Interviewer: The target is the FAD assembly factor SdhE from Alphaproteobacteria, with this sequence: MTSEKLSNRARRLIYQASYTGMKETDLLLGHFAKVHLPDLNDNELDDFEALLKVGDPIIYAWVMEKEPVPMHYNTRVFQLIKKFKKI

The starting binder is an antibody Fv, with these heavy and light chains: VH: EVQLVESGGGVVQPGGSLRLSCVASGFTFSDYDMNWVRQAPGKGLEWVAFVMGGRNNKYYAESVRGRFTISRDDSKNTVFLQMDSLRPEDTAIYYCAKGPNPYDDDGELGSFEHWGQGTLVTVSS VL: QSALTQPASVSGSPGQSITISCTGTTSDIGFYDFISWYQQHPGKAPKAIIFDVDERPSGISNRFSGSKFGNTASLTISGLQAEDEADYYCAALAENSEWLFGGGTKVTVL

Predicted structure:
Amino acid sequence: MTSEKLSNRARRLIYQASYTGMKETDLLLGHFAKVHLPDLNDNELDDFEALLKVGDPIIYAWVMEKEPVPMHYNTRVFQLIKKFKKI
Amino acid sequence: EVQLVESGGGVVQPGGSLRLSCVASGFTFSDYDMNWVRQAPGKGLEWVAFVMGGRNNKYYAESVRGRFTISRDDSKNTVFLQMDSLRPEDTAIYYCAKGPNPYDDDGELGSFEHWGQGTLVTVSS
Amino acid sequence: QSALTQPASVSGSPGQSITISCTGTTSDIGFYDFISWYQQHPGKAPKAIIFDVDERPSGISNRFSGSKFGNTASLTISGLQAEDEADYYCAALAENSEWLFGGGTKVTVL
């Protein structure tokens, strides 16, 4: 694997994901970001960043399937997050 | 030039309260995460609290959770630390520290970039 | 009580290199790569010298370098100079989103 060094953008998004506002969401998104963001392309990073801007209570409701995710946010990255959450 | 000026320190008895202020200049304050870090006399650094730029999310060290409240007023370029139920172990110099801009790809992430000179809080009988 | 362990002191002669270690658990220092180092001269506020494990802020000499292996971060000061005599602290973002500092290392230039 070639990405020993993170891009500045990926580092920024991992930092944001660790501070999303709720402890459960911080752990989920921070862990996901640490594992997956090094391998995402710019479009996928755009999709992740858009999710972070939505806010924790809403993201949590979508990931836990308490509310349906809107089509605009139902991206490959969102599906990876849902898969990452499953035990 | 980035400047951070803390104020509001003093001597209080255990169980008392103080409110610290930190006035910032030289950067777009609302974009940046802001922190309080303390240093007990002769001891090391301890992170206390953080308030996020933009979203205003707040995080606390376990040692102060429930007793301290961080807040910010972006119109006055000021971050506050309300300290209640003070204990002798809260005695320290309290530094205000500028965190990163989480919206800037070129920013220096994960660091306490600039520090004020600190304000002394003494909690004693 | 510091969650990250640093040696209490390290000394070296002018021109030599020294290394300061910073060790914790996986959840405290091994989870994220947000690890930074701070220099503090007596009576002064701390100053950032390394962020993100191995990056230097603008204006910091390339004599300062950082690294991480497992749960141990290291600060190396090469070409040791008298002005490097100070206290040095590591910091890491823990898994629970709290910042942790090391206990500090006093560097003495002999």

What does the site look like?

Designer: It is mostly helical, including Arg11, Arg12, Tyr15, Asp26, His31 and Lys34, with Tyr19 to Gly21 in a loop. Numbering is sequential along each chain. Antibody residues are marked heavy or light; the others belong to the target. All structures and binding changes here are computational predictions, not observations. Each candidate is compared with the reference, the best design so far.

Interviewer: What happens with light F31I/E95S/S97R?

Designer: The modelled interface deteriorates sharply. Originally, light Phe31 contacts His31 and Lys34, light Glu95 hydrogen-bonds to His31, and light Ser97 to the backbone of Ser18 and Tyr19. The candidate cannot be placed reliably, so no single mutation can be blamed.

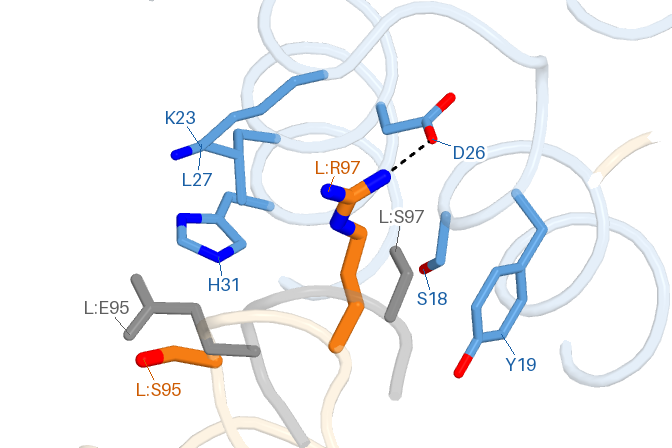
Light S97R and E95S near Ser18, Tyr19 and His31, with old side chains gray, new ones orange and target residues blue. The close-ups each come from a single predicted structure, whose polar contacts are dashed; the description keeps to bonds found in a majority of the models.

Interviewer: And light E95V alone?

Designer: Predicted affinity is higher, and this becomes the reference. In CDR-L3, valine gives up glutamate's hydrogen bond to His31 but still rests against it. New contacts appear elsewhere, including a salt bridge from light Asp54 to Lys5. A small nonpolar group may suit this spot better than a charge that must shed water.

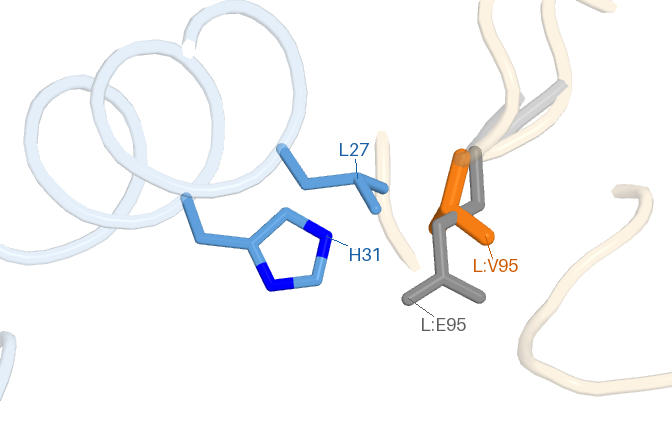
Light E95V beside Leu27 and His31.

Interviewer: How does heavy Y59Q fare?

Designer: It is expected to be a weaker binder. Heavy Tyr59, in CDR-H2, lies against Tyr19 and Asp26 and hydrogen-bonds to Asp26 and the loop backbone. Glutamine keeps only the Asp26 bond, which apparently is not enough.

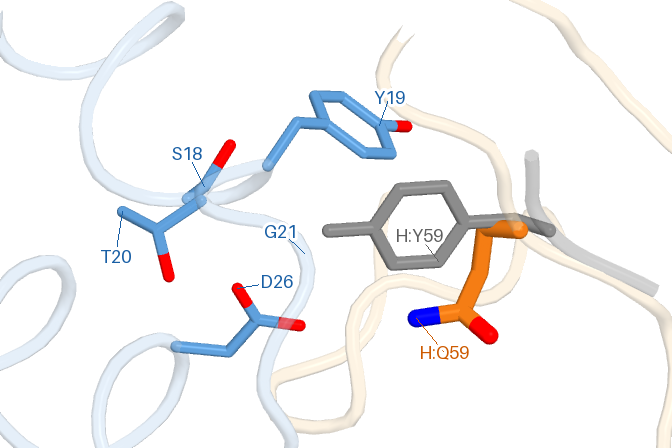
Heavy Y59Q with Tyr19, Thr20, Gly21 and Asp26.

Interviewer: What about light Y32Q/F34L/S97R?

Designer: Predicted affinity is far lower. In CDR-L1, light Tyr32 covers Ile14, Ser18, Gly30 and Lys34, while light Phe34 covers Arg11, Ile14 and Tyr15. Both rings go, along with the serine beside Tyr19, and no trustworthy arrangement emerges to separate the effects.

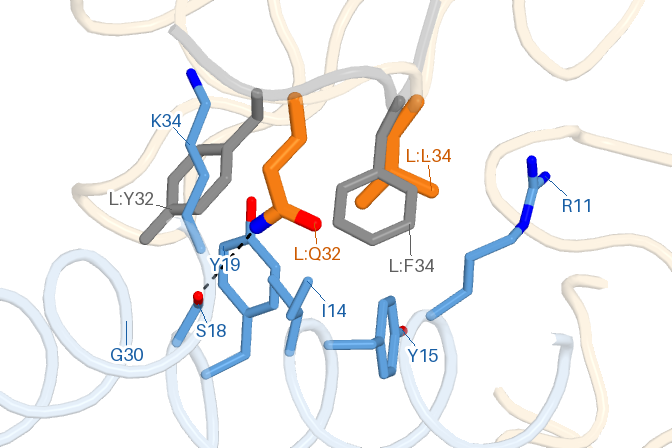
Light Y32Q and F34L around Ile14, Tyr15, Ser18 and Lys34.

Interviewer: Suppose the mutations are light D33L/I35F/S97T.

Designer: The modelled interaction gets much weaker, with the binding geometry left uncertain. Light Asp33 only grazes Lys34, and light Ile35 makes no lasting target contact, though either might shape CDR-L1. Threonine adds a branch where light Ser97 meets the Ser18 and Tyr19 backbone. Crowding is possible, but unproven.

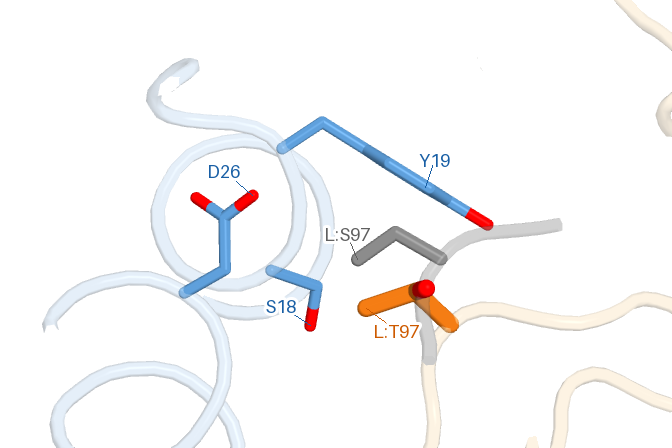
Light S97T near Ser18, Tyr19 and Asp26.

Interviewer: What does light W99R do?

Designer: The modelled interface improves, so the mutation is carried forward. Tryptophan in CDR-L3 hydrogen-bonds to Tyr19; arginine bonds to both Tyr19 and Tyr15. Its long reach and multiple donors plausibly let it link the two tyrosines.

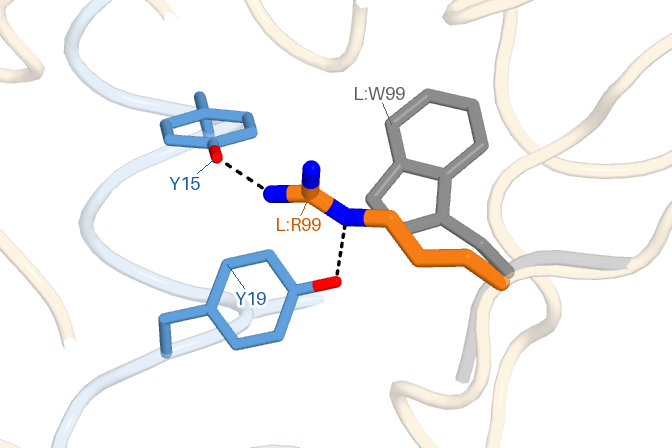
Light W99R with Tyr15 and Tyr19.

Interviewer: How about heavy Y59H?

Designer: That candidate is far inferior by the score. Histidine still leans on Tyr19 but loses tyrosine's hydrogen bonds to Asp26 and the Gly21 backbone, and heavy Arg55 releases the Lys53 backbone. The smaller ring probably cannot reach where the hydroxyl does.

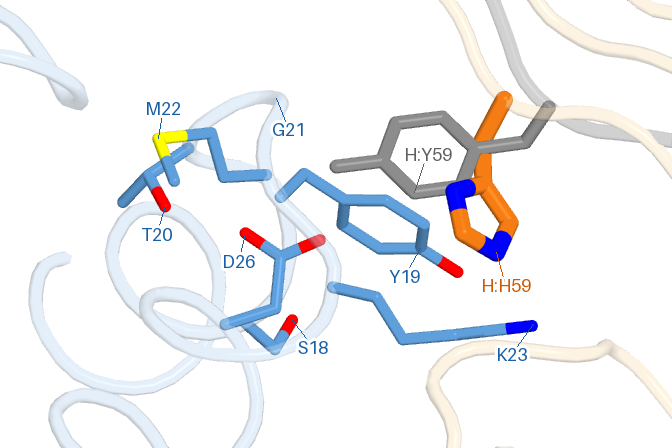
Heavy Y59H near Tyr19, Gly21 and Asp26.

Interviewer: And heavy D33P/Y59W with light Y32F?

Designer: Expect a much weaker binder, with no dependable modelled complex. Proline cannot reproduce heavy Asp33's hydrogen bond to Tyr15, tryptophan changes the shape facing Asp26, and phenylalanine lacks the hydroxyl of light Tyr32, which now bonds to the Gly30 backbone. Any of these could matter.

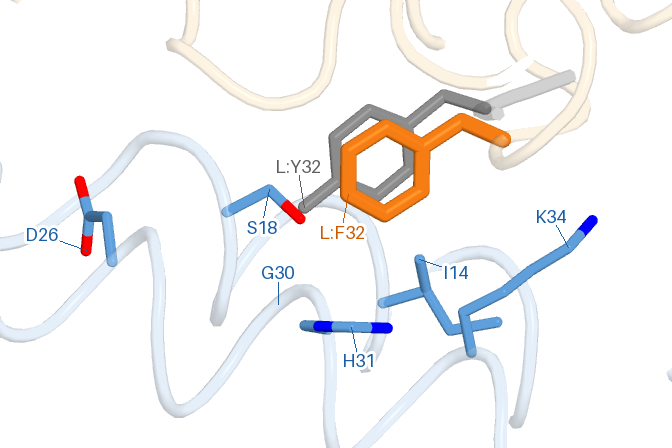
Light Y32F among Ile14, Ser18, Gly30 and Lys34.

Interviewer: What comes of heavy G107R/L109I with light F31T?

Designer: Predicted affinity falls steeply. In CDR-H3, the backbone of heavy Gly107 bonds to Arg11, and heavy Leu109 nestles against Arg11, Arg12 and Tyr15. Light Phe31 lies on His31 and Lys34. Adding arginine beside target arginines could cause repulsion, but the candidate's position is too uncertain to tell.

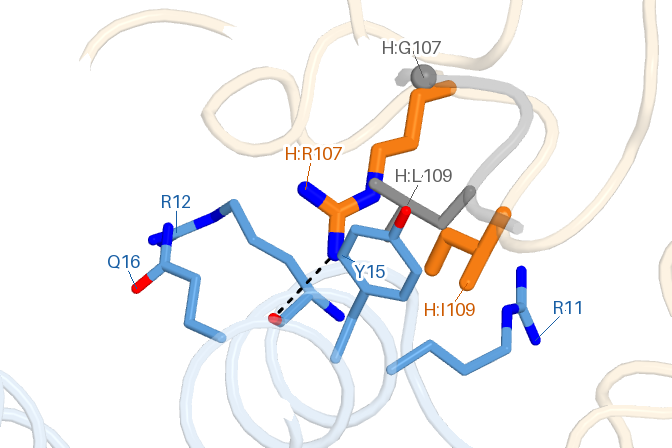
Heavy L109I and G107R near Arg11, Arg12 and Tyr15.

Interviewer: What is the result for heavy Y59F?

Designer: The modelled interaction gets weaker. Phenylalanine touches Tyr19 and Gly21, but the hydrogen bonds to Asp26 and Gly21 disappear, as does heavy Asn57's bond to the Tyr19 backbone. Since only the hydroxyl is removed, this and the glutamine result suggest the position needs both ring and hydroxyl.

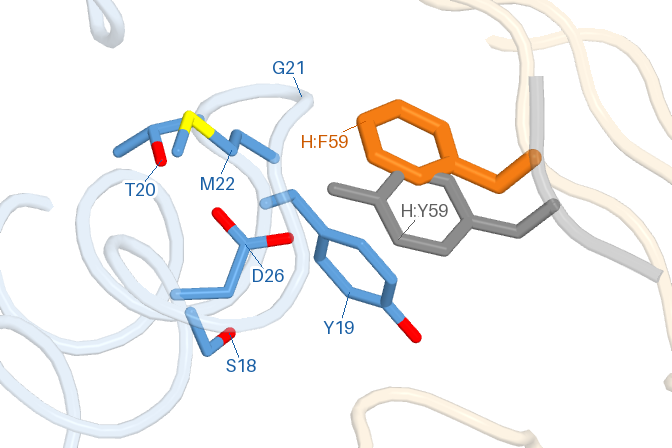
Heavy Y59F beside Tyr19, Gly21 and Asp26.

Interviewer: Take heavy Y59I/D104E/L109W.

Designer: It is inferior by the score. Tryptophan keeps leucine's contacts and adds a hydrogen bond to Asn8, while heavy residue 104 just brushes Arg12 either way. Isoleucine retains only the Tyr19 contact, and heavy Asp105 loses its backbone bond to Arg11. Losing heavy Tyr59 could account for the decline, leaving tryptophan's own effect unknown.

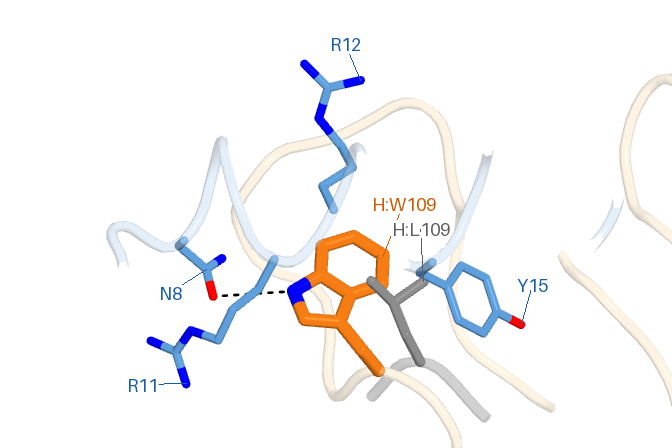
Heavy L109W with Asn8, Arg11, Arg12 and Tyr15.

Interviewer: What about light F34L by itself?

Designer: The modelled interface deteriorates severely, and the antibody finds no convincing placement. Phenylalanine spans Arg11, Ile14 and Tyr15, and leucine, though hydrophobic, presumably cannot replace that broad, flat surface. This mutation could be enough to explain the earlier triple containing it.

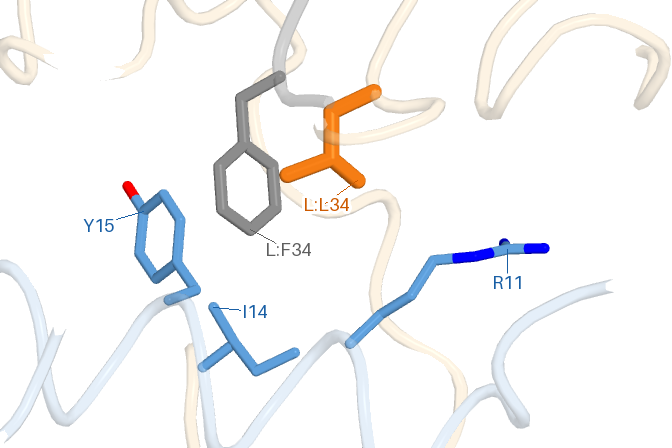
Light F34L facing Arg11, Ile14 and Tyr15.

Interviewer: And heavy L109P?

Designer: Predicted affinity is much lower. Proline keeps leucine's contacts with Arg11 and Tyr15 but misses Arg12. Nearby, heavy Asp105 loses its backbone bond to Arg11, and heavy Asp106 its bond to Asn8. Proline's constrained backbone may distort this stretch of CDR-H3.

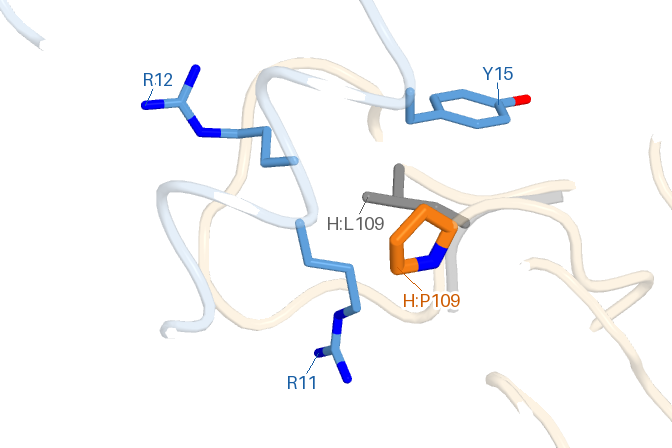
Heavy L109P near Arg11, Arg12 and Tyr15.

Interviewer: How do heavy F29V/D106N and light L93M fare together?

Designer: The candidate is expected to be a stronger binder, and all three enter the reference. Light Leu93 touches Tyr19, whereas flexible methionine reaches Tyr15 too. Heavy Asn106 keeps aspartate's bond to Asn8, and heavy residue 29 has no persistent target contact before or after. Light Tyr32 also trades packing for a hydrogen bond at Ser18. Methionine's wider coverage is a plausible contributor, but its share is not isolated.

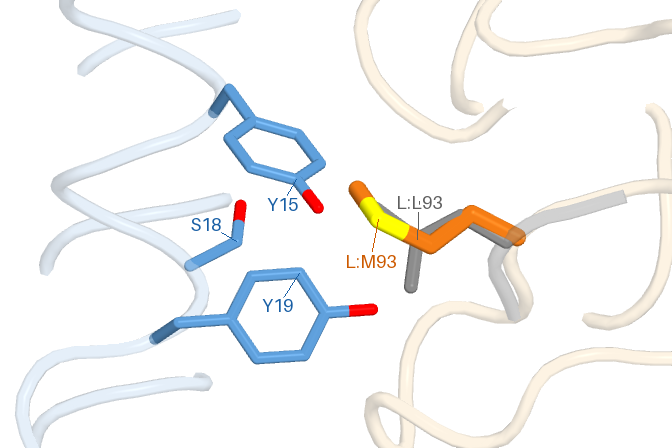
Light L93M with Tyr15, Ser18 and Tyr19.

Interviewer: What happens with heavy Y59E/N106G and light Y32F?

Designer: The modelled interaction gets far weaker. Glutamate forms a salt bridge with Lys23, but loses tyrosine's hydrogen bonds and puts negative charge near Asp26. Glycine drops the Asn8 bond. Phenylalanine preserves light Tyr32's packing without its bonds to Ser18 and Gly30. Each mutation sacrifices something, so the blame cannot be apportioned.

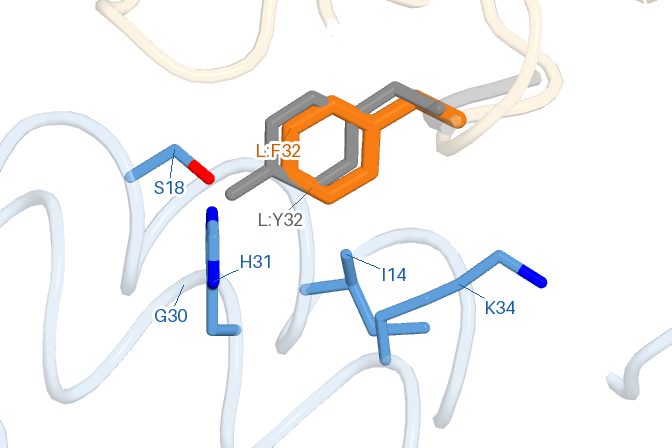
Light Y32F near Ile14, Ser18, Gly30 and Lys34.

Interviewer: What does heavy F50T do?

Designer: It lowers predicted affinity. Heavy Phe50, in CDR-H2, presses against Tyr19, while threonine makes no sustained target contact. Heavy Met52 shifts from Gln16 to Tyr15, which apparently does not compensate. Threonine is probably too short to help enclose Tyr19.

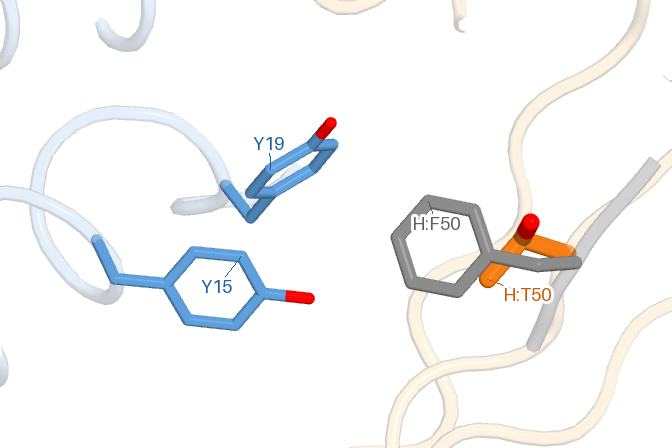
Heavy F50T beside Tyr15 and Tyr19.

Interviewer: And heavy Y103D?

Designer: This is superior by the score and becomes the reference. The CDR-H3 tyrosine merely rests on Gln16, whereas aspartate hydrogen-bonds to it, and heavy Met52 adds contact with Tyr15. A small acceptor seems to suit glutamine's amide, and its negative charge may complement this arginine-rich helix.

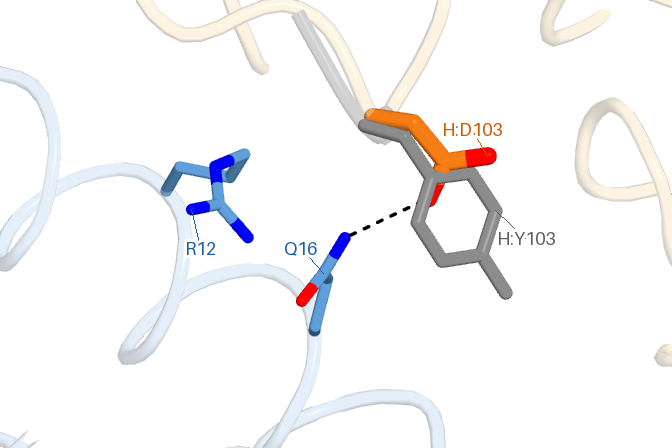
Heavy Y103D with Arg12 and Gln16.

Interviewer: How does light Y32M turn out?

Designer: The modelled interface deteriorates greatly. Methionine keeps only the Lys34 contact, giving up packing against Ile14 and Gly30 and hydrogen bonds to Ser18 and the Gly30 backbone. Light Asp33's salt bridge to Lys34 and backbone bonds from CDR-H3 to Arg11 also vanish. The tyrosine may help seat the whole antibody.

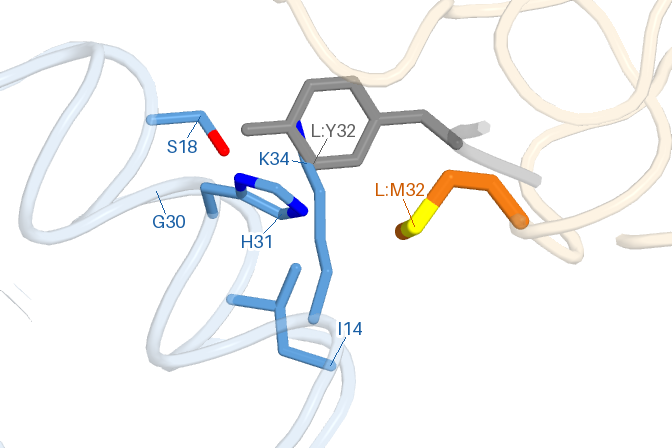
Light Y32M among Ile14, Ser18, Gly30 and Lys34.

Interviewer: Which design is best overall?

Designer: The one carrying heavy F29V/Y103D/D106N and light L93M/E95V/W99R. Its predicted affinity is far higher than the starting antibody's, and its interface is modelled with confidence. Its sequence is: VH: EVQLVESGGGVVQPGGSLRLSCVASGFTVSDYDMNWVRQAPGKGLEWVAFVMGGRNNKYYAESVRGRFTISRDDSKNTVFLQMDSLRPEDTAIYYCAKGPNPDDDNGELGSFEHWGQGTLVTVSS VL: QSALTQPASVSGSPGQSITISCTGTTSDIGFYDFISWYQQHPGKAPKAIIFDVDERPSGISNRFSGSKFGNTASLTISGLQAEDEADYYCAAMAVNSERLFGGGTKVTVL

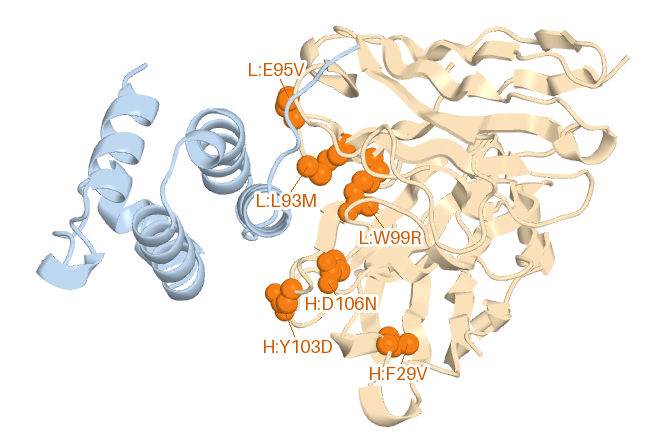
The whole final complex, with the target pale blue, the binder pale orange and side chains that differ from the start as orange spheres.

Interviewer: So what does this target want from a binder?

Designer: The predictions favor surrounding Tyr15 and Tyr19 with both packing and hydrogen bonds. Heavy Phe50, heavy Met52 and light Met93 provide nonpolar surface, while heavy Asp33 bonds to Tyr15 and light Arg99 links both tyrosines. Around them, the model prefers tyrosine at heavy 59 for Asp26 and the loop backbone, tyrosine at light 32 for the surface from Ile14 to Lys34, and phenylalanine at light 34 over Ile14 and Tyr15.

Small side chains do well elsewhere: valine at light 95 against His31, and aspartate at heavy 103 against Gln16. Heavy Leu109 lies along Arg11 and Arg12, and acidic groups meet the target's positive charges, with heavy Asp105 at Arg12, light Asp52 at Arg11, and light Asp54 and Glu55 at Lys5.

The predictions argue against shrinking the rings at heavy 50, light 32 or light 34, removing heavy Tyr59's hydroxyl, or putting proline at heavy 109. More tentatively, since these changes appear only in combinations, they favor keeping light Phe31 and light Ser97 and avoiding negative charge next to Asp26.